The target is the COX assembly mitochondrial protein from Pezizomycotina.

Target sequence: MHPHLHTEEVQKNCADVVAALEECHAHGFLWKVTGNCTDAKHKVNMCLRGIRLERTRQNREAAKEKRERIQKVWRELDENK

Starting antibody Fv, each chain numbered sequentially: VH: EVQLQESGAELMKPGASVKISCKATGYTFDNKLMEWIKQRPGHSLEWIGEIYIEEGDAYYNEKVKGKVTFTADASSNTAYMQLSSLTSEDSAVYYCARDDKDDKYWGQGTTLTVSS VL: DIELTQSPATLSVTPGDSVSLSCRASQSVQVLLHWYQQKSHESPRLLIKYAASLESGIPSRFSGSGSGTDFTLSINSVETEDFGVYFCQQVAADPYTFGGGTKLDIK

A model of the two together, with the target as the first chain:
């Protein structure tokens, strides 16, 4: 059920960039508003988008495999008639 | 500047179906995702789901399973949301939304009214 | 689903007051939480990404803090244009749920 376990994928694949953003925020308000965390935010954005795009690719592959299995079952039923 | 233009307000009868469109204009380099959000009067926002416009893959909140279908036309940069078997619970404002790098853009909202 | 609980439900203040709005998650979302403002008859407006990152064009009187399950949106010296409803949203796991909102009213 990987499509619904987004938190686990973030923890596995994006932990370093999320931690870096959290550490950057810990410097305080003036540090944040002067733009010192913009690069860290961008890296989190890109990492999370990477997870979404990979999930999309995997779902397409799983749907293709399921359809092929169903078609094989239908062919086998036809042949036994 | 990115703009999201939704289709106009709809007045529908129970049991009907409706299709709401959201057209994106203006360029965003790596924004291929369109989200849909529902807001009933006096209620909070509800994430309905998202579609990847180029790939056509859609993800839905389990609460709307069987109610909502997303499609997209990548050549016109337009996303569609179809709601089926309408009831009064479907009366709401429906927003499309799209992330661009560091900004988030929202459509103006489509008001759907389902009257008995 | 990750539940977000916002408090208070309504906060009545005079322009110039400083306020804090709370959002609490049912499980850790790390810093993957956004804040939105919605004025009457308008689309929501993103204020803060990832708990504390102020979006472009948002006044510096807005700030966010927190991580894990406990988050705060602060407004230093409320302006008349700030009245409306504020929502938090978690983006750690789909469905990407919203809190119930905090209405900021003029006293």
């Amino acid at each position: 059920m990987h499509p619904h376990l987004h938190t686990e994928e973030v923890q596995k694949n994006c932990a370093d960039v999320v931690a870096a953003l959290e550490e950057c925020h810990a410097h305080g308000f003036l540090w944040k508003v002067t733009g010192n965390c913009t690069d860290a935010k961008h890296k989190v954005n890109m990492c999370l988008r990477g997870i979404r795009l990979e999930r999309t690719r995997q779902n397409r592959e799983a749907a293709k495999e399921k359809r092929e299995r169903i078609q094989k079952v239908w062919r086998e039923l036809d042949e036994n008639k | 500047e990115v703009q999201l233009q939704e289709s106009g307000a709809e007045l529908m009868k129970p049991g009907a179906s409706v299709k709401i469109s959201c057209k994106a204009t203006g360029y965003t380099f790596d924004n291929k995702l369109m989200e849909w959000i529902k807001q009933r009067p006096g209620h909070s926002l509800e994430w309905i789901g998202e579609i990847y416009i180029e790939e056509g893959d859609a993800y839905y909140n389990e609460k709307v399973k069987g109610k909502v279908t997303f499609t997209a036309d990548a050549s016109s940069n337009t996303a569609y949301m179809q709601l089926s078997s309408l009831t009064s619970e479907d009366s709401a404002v429906y927003y499309c939304a799209r992330d661009d790098k560091d900004d988030k853009y929202w459509g103006q909202g489509t008001t759907l009214t389902v009257s008995s | 689903d990750i539940e977000l609980t916002q408090s208070p439900a309504t906060l009545s203040v005079t322009p110039g007051d400083s306020v804090s709005l709370s959002c609490r998650a049912s499980q850790s979302v790390q810093v993957l939480l956004h804040w939105y403002q919605q004025k009457s008859h308008e689309s929501p407006r993103l204020l803060i990404k990832y708990a504390a990152s102020l979006e472009s064009g948002i006044p510096s009187r807005f700030s966010g803090s927190g991580s894990g399950t406990d988050f705060t949106l602060s407004i230093n010296s409320v302006e008349t244009e700030d009245f409306g409803v504020y929502f938090c949203q978690q983006v750690a796991a789909d469905p990407y749920t919203f809190g119930g909102g905090t209405k900021l009213d003029i006293k």

Nothing here was measured: the structures and every effect on binding are computed predictions.

## Variant 1

Predicted binding after heavy D30E/light D94Q is sharply reduced. In the starting design, heavy D30 in CDR-H1 grazes target R49, and light D94 in CDR-L3 forms a salt bridge with target R55. Neutral glutamine cannot keep that charge pairing, a plausible cost, but the variant cannot be placed reliably, so its contacts are unknown.

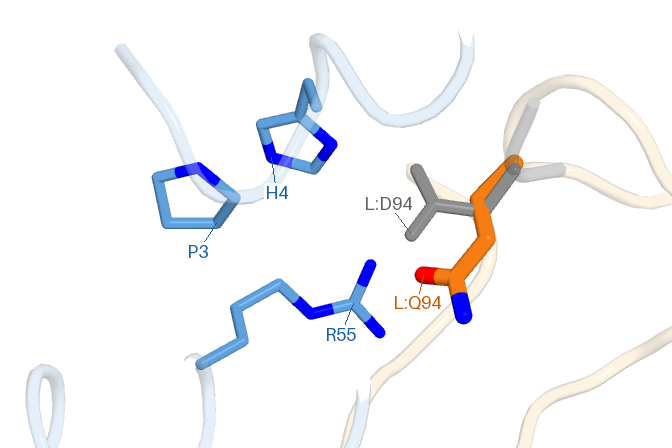
Light D94Q laid onto the earlier pose near target P3, H4 and R55, with the old side chain gray, the new one orange and target residues blue. Throughout, dashed lines are the polar contacts of just the one model drawn; some don't hold up in repeat predictions, and the text doesn't count them.

## Variant 2

For heavy Y52Q, the computed verdict is a gain. The CDR-H2 tyrosine rests against target L53 and T56, whereas glutamine only brushes them. In CDR-H3, new hydrogen bonds join the heavy K101 backbone to target R49 and heavy D102 to target H42. Removing the ring may let the loops settle more favorably. This becomes the working design.

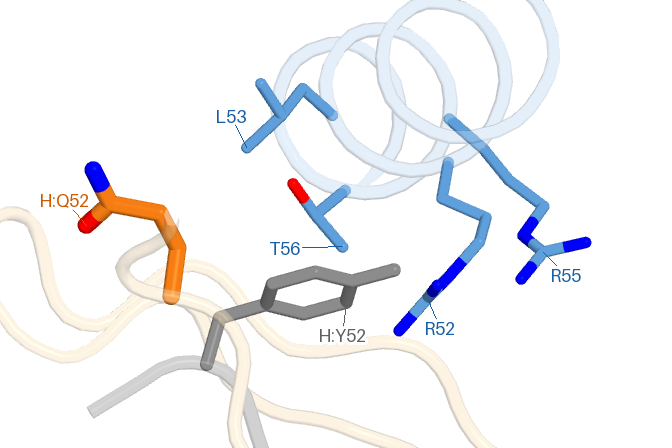
Heavy Y52Q with target R52, L53, R55 and T56.

## Variant 3

The heavy D30L/D57E/K101L variant shows much weaker predicted binding. Heavy D30 and D57 had formed salt bridges with target R49 and R60, respectively, and the heavy K101 backbone also bonded to R49. Leucine removes one acid and glutamate lengthens the other, but without a trustworthy pose these are only suspects.

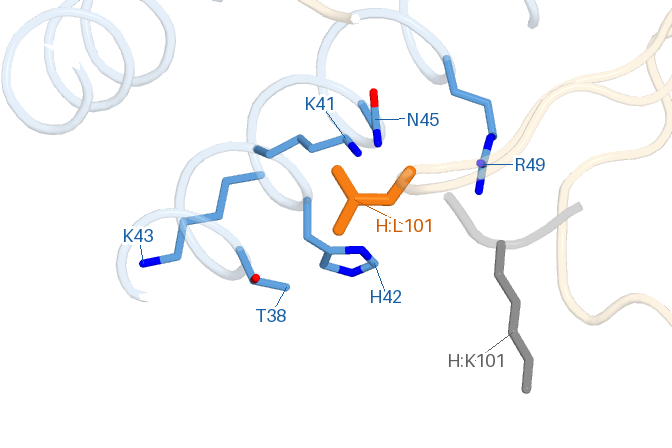
Heavy K101L laid onto the earlier pose near target K41, H42, N45 and R49.

## Variant 4

Heavy Q52D/light S53D is predicted to bind more tightly than the working design. Heavy D52 sits more fully against target L53. Light D53, in CDR-L2, keeps serine's hydrogen bond to target H25 and adds close contact with H25 and K41. Target R49 now bonds to the backbone of heavy D30 instead of K101, heavy D102 releases target H42, and light Y96 meets target R52. Added negative charge probably suits this basic surface, and both replacements are kept.

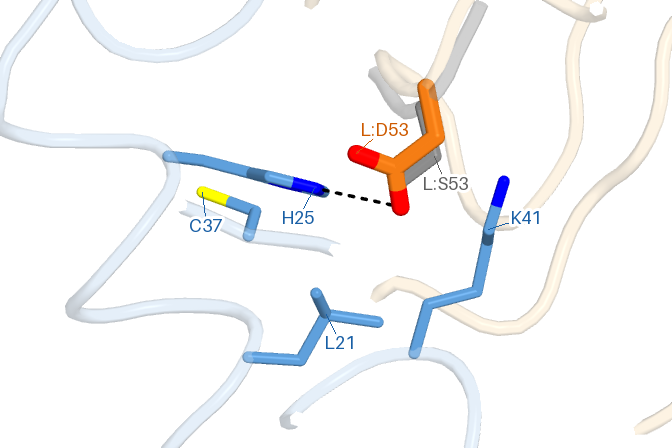
Light S53D with target L21, H25, C37 and K41.

## Variant 5

Carrying heavy N31D/light D53S/Y96L, the binder is expected to bind far worse. Heavy D31 turns a hydrogen bond with target R49 into a salt bridge, but neighboring heavy D30 loses its own, so the acids may simply trade places. Light S53 leaves target H25. In CDR-L3, light Y96 had lain against target R52 and hydrogen-bonded to R55, while leucine scarcely reaches R52.

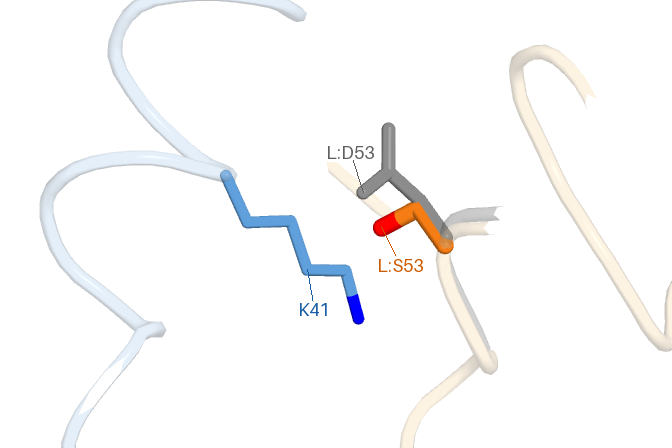
Light D53S beside target K41, with the old binder laid onto the new pose.

## Variant 6

With heavy D30W/L33F/light Y96S, the model suggests much weaker binding. The replacements remove the acid paired with target R49, enlarge the CDR-H1 leucine lying against target R52 and L53, and strip the ring beside R52. No dependable pose emerges to distinguish crowding from lost contacts.

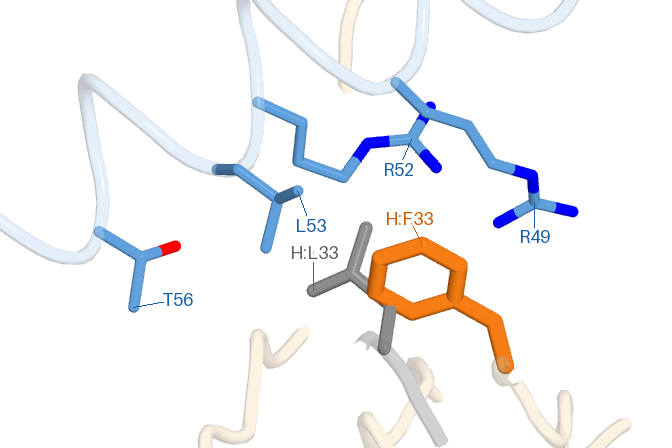
Heavy L33F with target R49, R52, L53 and T56.

## Variant 7

Predicted binding after heavy L33F/light L32Y falls steeply. Both leucines meet the target directly, heavy L33 at R52 and L53, and light L32, in CDR-L1, at V18. Rigid rings may be too bulky here, though the variant's placement is too uncertain to show a clash.

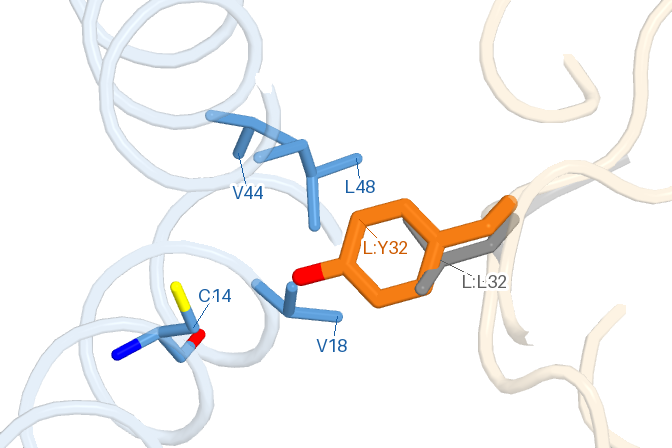
Light L32Y laid onto the earlier pose near target C14, V18, V44 and L48.

## Variant 8

For heavy N31G/light Y50I/D94G, the computed verdict is a large loss. Light Y50, in CDR-L2, spans target L21, K41, V44, N45 and L48 and hydrogen-bonds to N45; isoleucine reaches only L21 and V44. The glycines give up heavy N31's hydrogen bond to target R49 and light D94's salt bridge to target R55. CDR-L1 also loses contacts with target V18. A new salt bridge from light D53 to target K41 apparently cannot compensate.

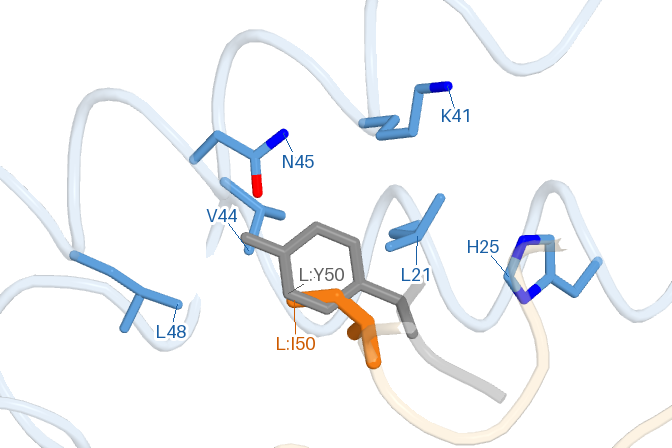
Light Y50I with target L21, H25, K41, V44, N45 and L48.

## Variant 9

The light V31I/D53G variant shows essentially unchanged predicted binding. In CDR-L1, isoleucine extends valine's contact with target E22 to V18 and L21. Glycine surrenders the hydrogen bond to target H25, while the light A52 backbone gains one to target K32. Gains and losses may cancel, and neither replacement is kept from this variant.

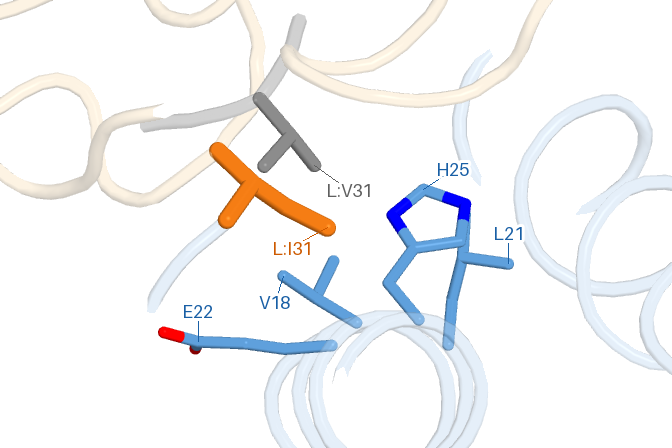
Light V31I with target V18, L21, E22 and H25.

## Variant 10

Light D53S/Y96L is predicted to bind far more loosely than the working design. Serine bonds to target N45 instead of H25, and leucine again barely reaches target R52. Heavy L33 also leaves R52, and heavy E50 loses its salt bridge to target R55. The drop in variant 5 therefore does not require heavy N31D. Since glycine at light 53 was tolerated alongside light V31I, losing light Y96 is the likelier cause, although it is not isolated.

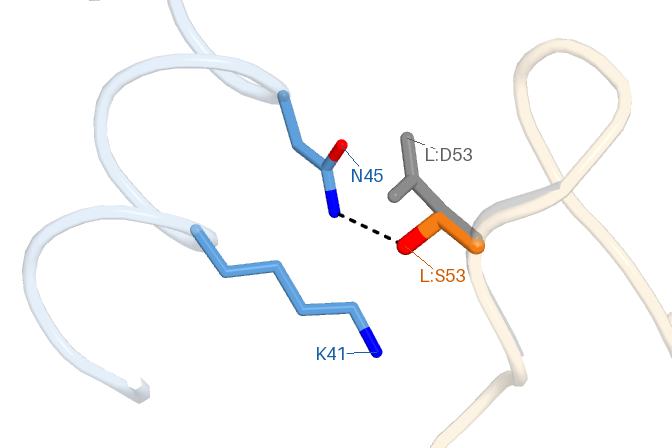
Light D53S near target K41 and N45, with the old binder laid onto the new pose.

## Variant 11

Carrying heavy D30E/L33Y/light E55Q, the binder is expected to bind worse. Heavy E30 keeps its charge but loses both the salt bridge and the backbone bond to target R49, suggesting that length matters. Heavy Y33 gains a hydrogen bond to target T56 but leaves R52, as do heavy E50 and light Y96. Light Q55, in CDR-L2, forfeits the salt bridge to target K41. New contacts elsewhere seem insufficient to cover these losses.

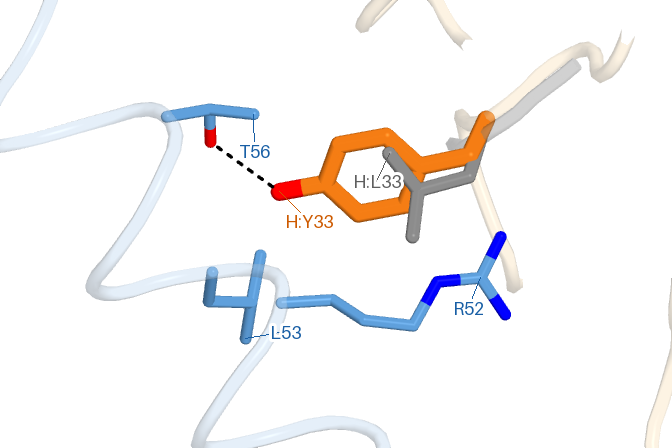
Heavy L33Y near target R52, L53 and T56, with the old binder laid onto the new pose.

## Variant 12

With light Y50L alone, the model suggests weaker binding. Like isoleucine, leucine retains target L21 and V44 but misses K41, N45 and L48. Light K49 also loses its hydrogen bond to target N45, and light D53 eases away from target H25. Hydrophobicity alone appears inadequate; this patch seems to need the ring's breadth.

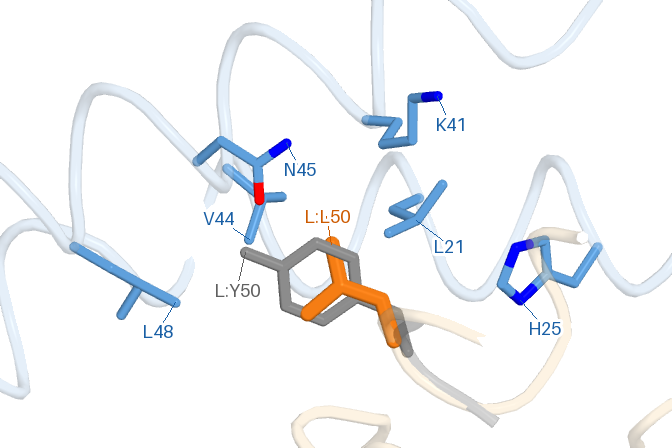
Light Y50L with target L21, H25, K41, V44, N45 and L48.

## Variant 13

Predicted binding after heavy Y59E/light Q30L/V31I improves. Heavy E59, in CDR-H2, stays against target R55 and now hydrogen-bonds to target N59. Light L30 offers target V18 a nonpolar partner, and light I31 again reaches target V18, L21 and E22. Better hydrophobic contact and the new bond may outweigh two lost salt bridges, heavy E50 to target R55 and heavy D99 to target R52. All three replacements enter the working design, with the credit unresolved.

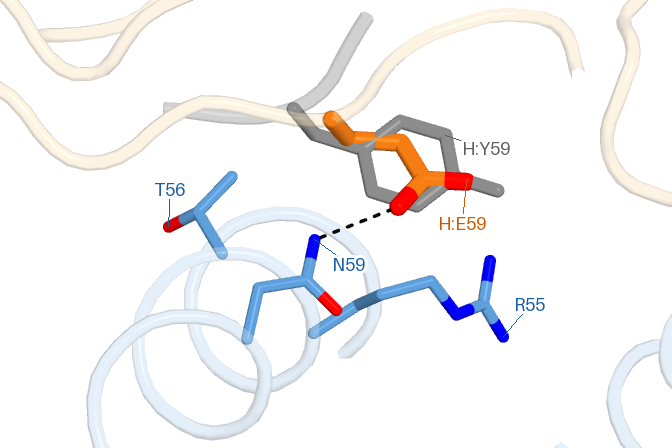
Heavy Y59E with target R55, T56 and N59.

## Variant 14

For heavy D102L/light Y50F, the computed verdict is neutral. Heavy L102 abandons aspartate's contact with target K41 and its hydrogen bond to N45. Phenylalanine also cannot bond to N45, yet covers target L21, K41, V44, N45 and L48. The ring thus seems to matter more than its hydroxyl. The working design stands.

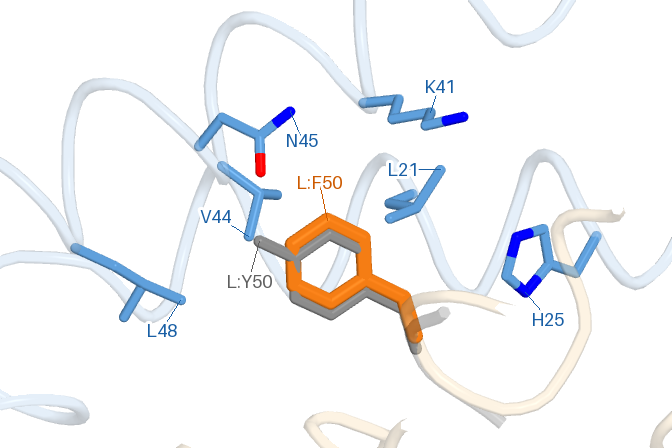
Light Y50F with target L21, H25, K41, V44, N45 and L48.

## Variant 15

The light A52Y variant shows about the same predicted binding. This CDR-L2 alanine touches target H25; tyrosine adds contact with target K32 and a hydrogen bond to the target F29 backbone. The contacts do not explain why this brings no gain, and alanine stays.

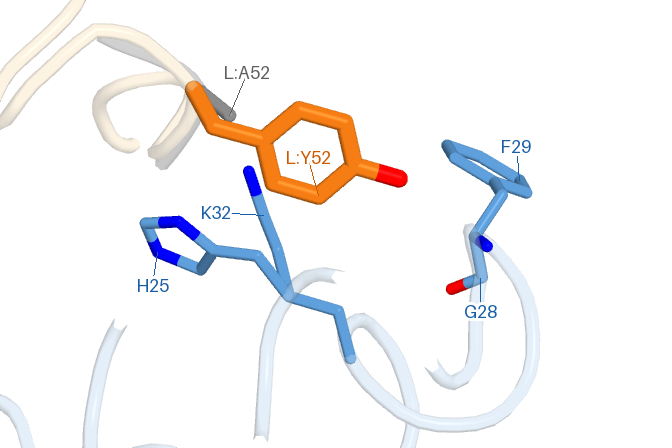
Light A52Y with target H25, G28, F29 and K32.

## What the target wants

The best design is variant 13, carrying heavy Y52D/Y59E and light Q30L/V31I/S53D relative to the start. Its predicted binding is far better than the starting design's, with moderate confidence in the interface.

Final sequence: VH: EVQLQESGAELMKPGASVKISCKATGYTFDNKLMEWIKQRPGHSLEWIGEIDIEEGDAEYNEKVKGKVTFTADASSNTAYMQLSSLTSEDSAVYYCARDDKDDKYWGQGTTLTVSS VL: DIELTQSPATLSVTPGDSVSLSCRASQSVLILLHWYQQKSHESPRLLIKYAADLESGIPSRFSGSGSGTDFTLSINSVETEDFGVYFCQQVAADPYTFGGGTKLDIK

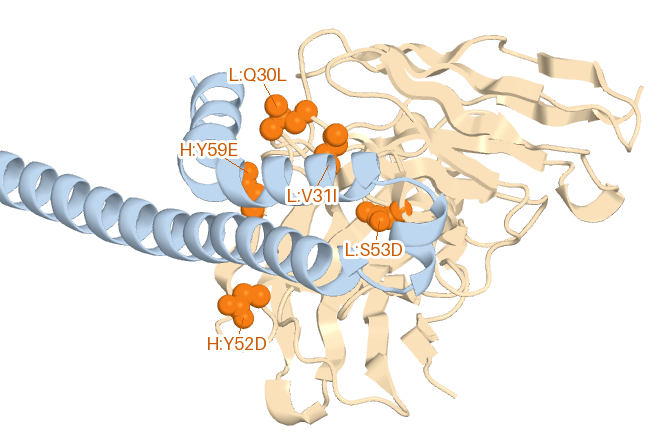
The final complex, target pale blue and binder pale orange, with side chains that differ from the start as orange spheres.

On the target's helical patch of V18, L21, V44 and L48, the predictions favor an aromatic ring at light 50 and aliphatic side chains at light 30 to 32. At its edge, light D53 supplies a hydrogen bond to target H25.

Along the arginine-rich helix, they favor acidic and polar partners: heavy N31 for target R49, heavy E35 and E50 for R52, light D94 for R55, heavy E59 for N59 and heavy D57 for R60. They also favor keeping heavy D30, light Y96 beside target R52, and leucine at heavy 33 with a compact polar residue at heavy 52 against target L53.

The clearest thing to avoid is an aliphatic replacement at light 50. Rings at heavy 33 or light 32, smaller residues at light 96, and replacing heavy D30 or light D94 also look unfavorable in the predictions, though each was tried only in combination.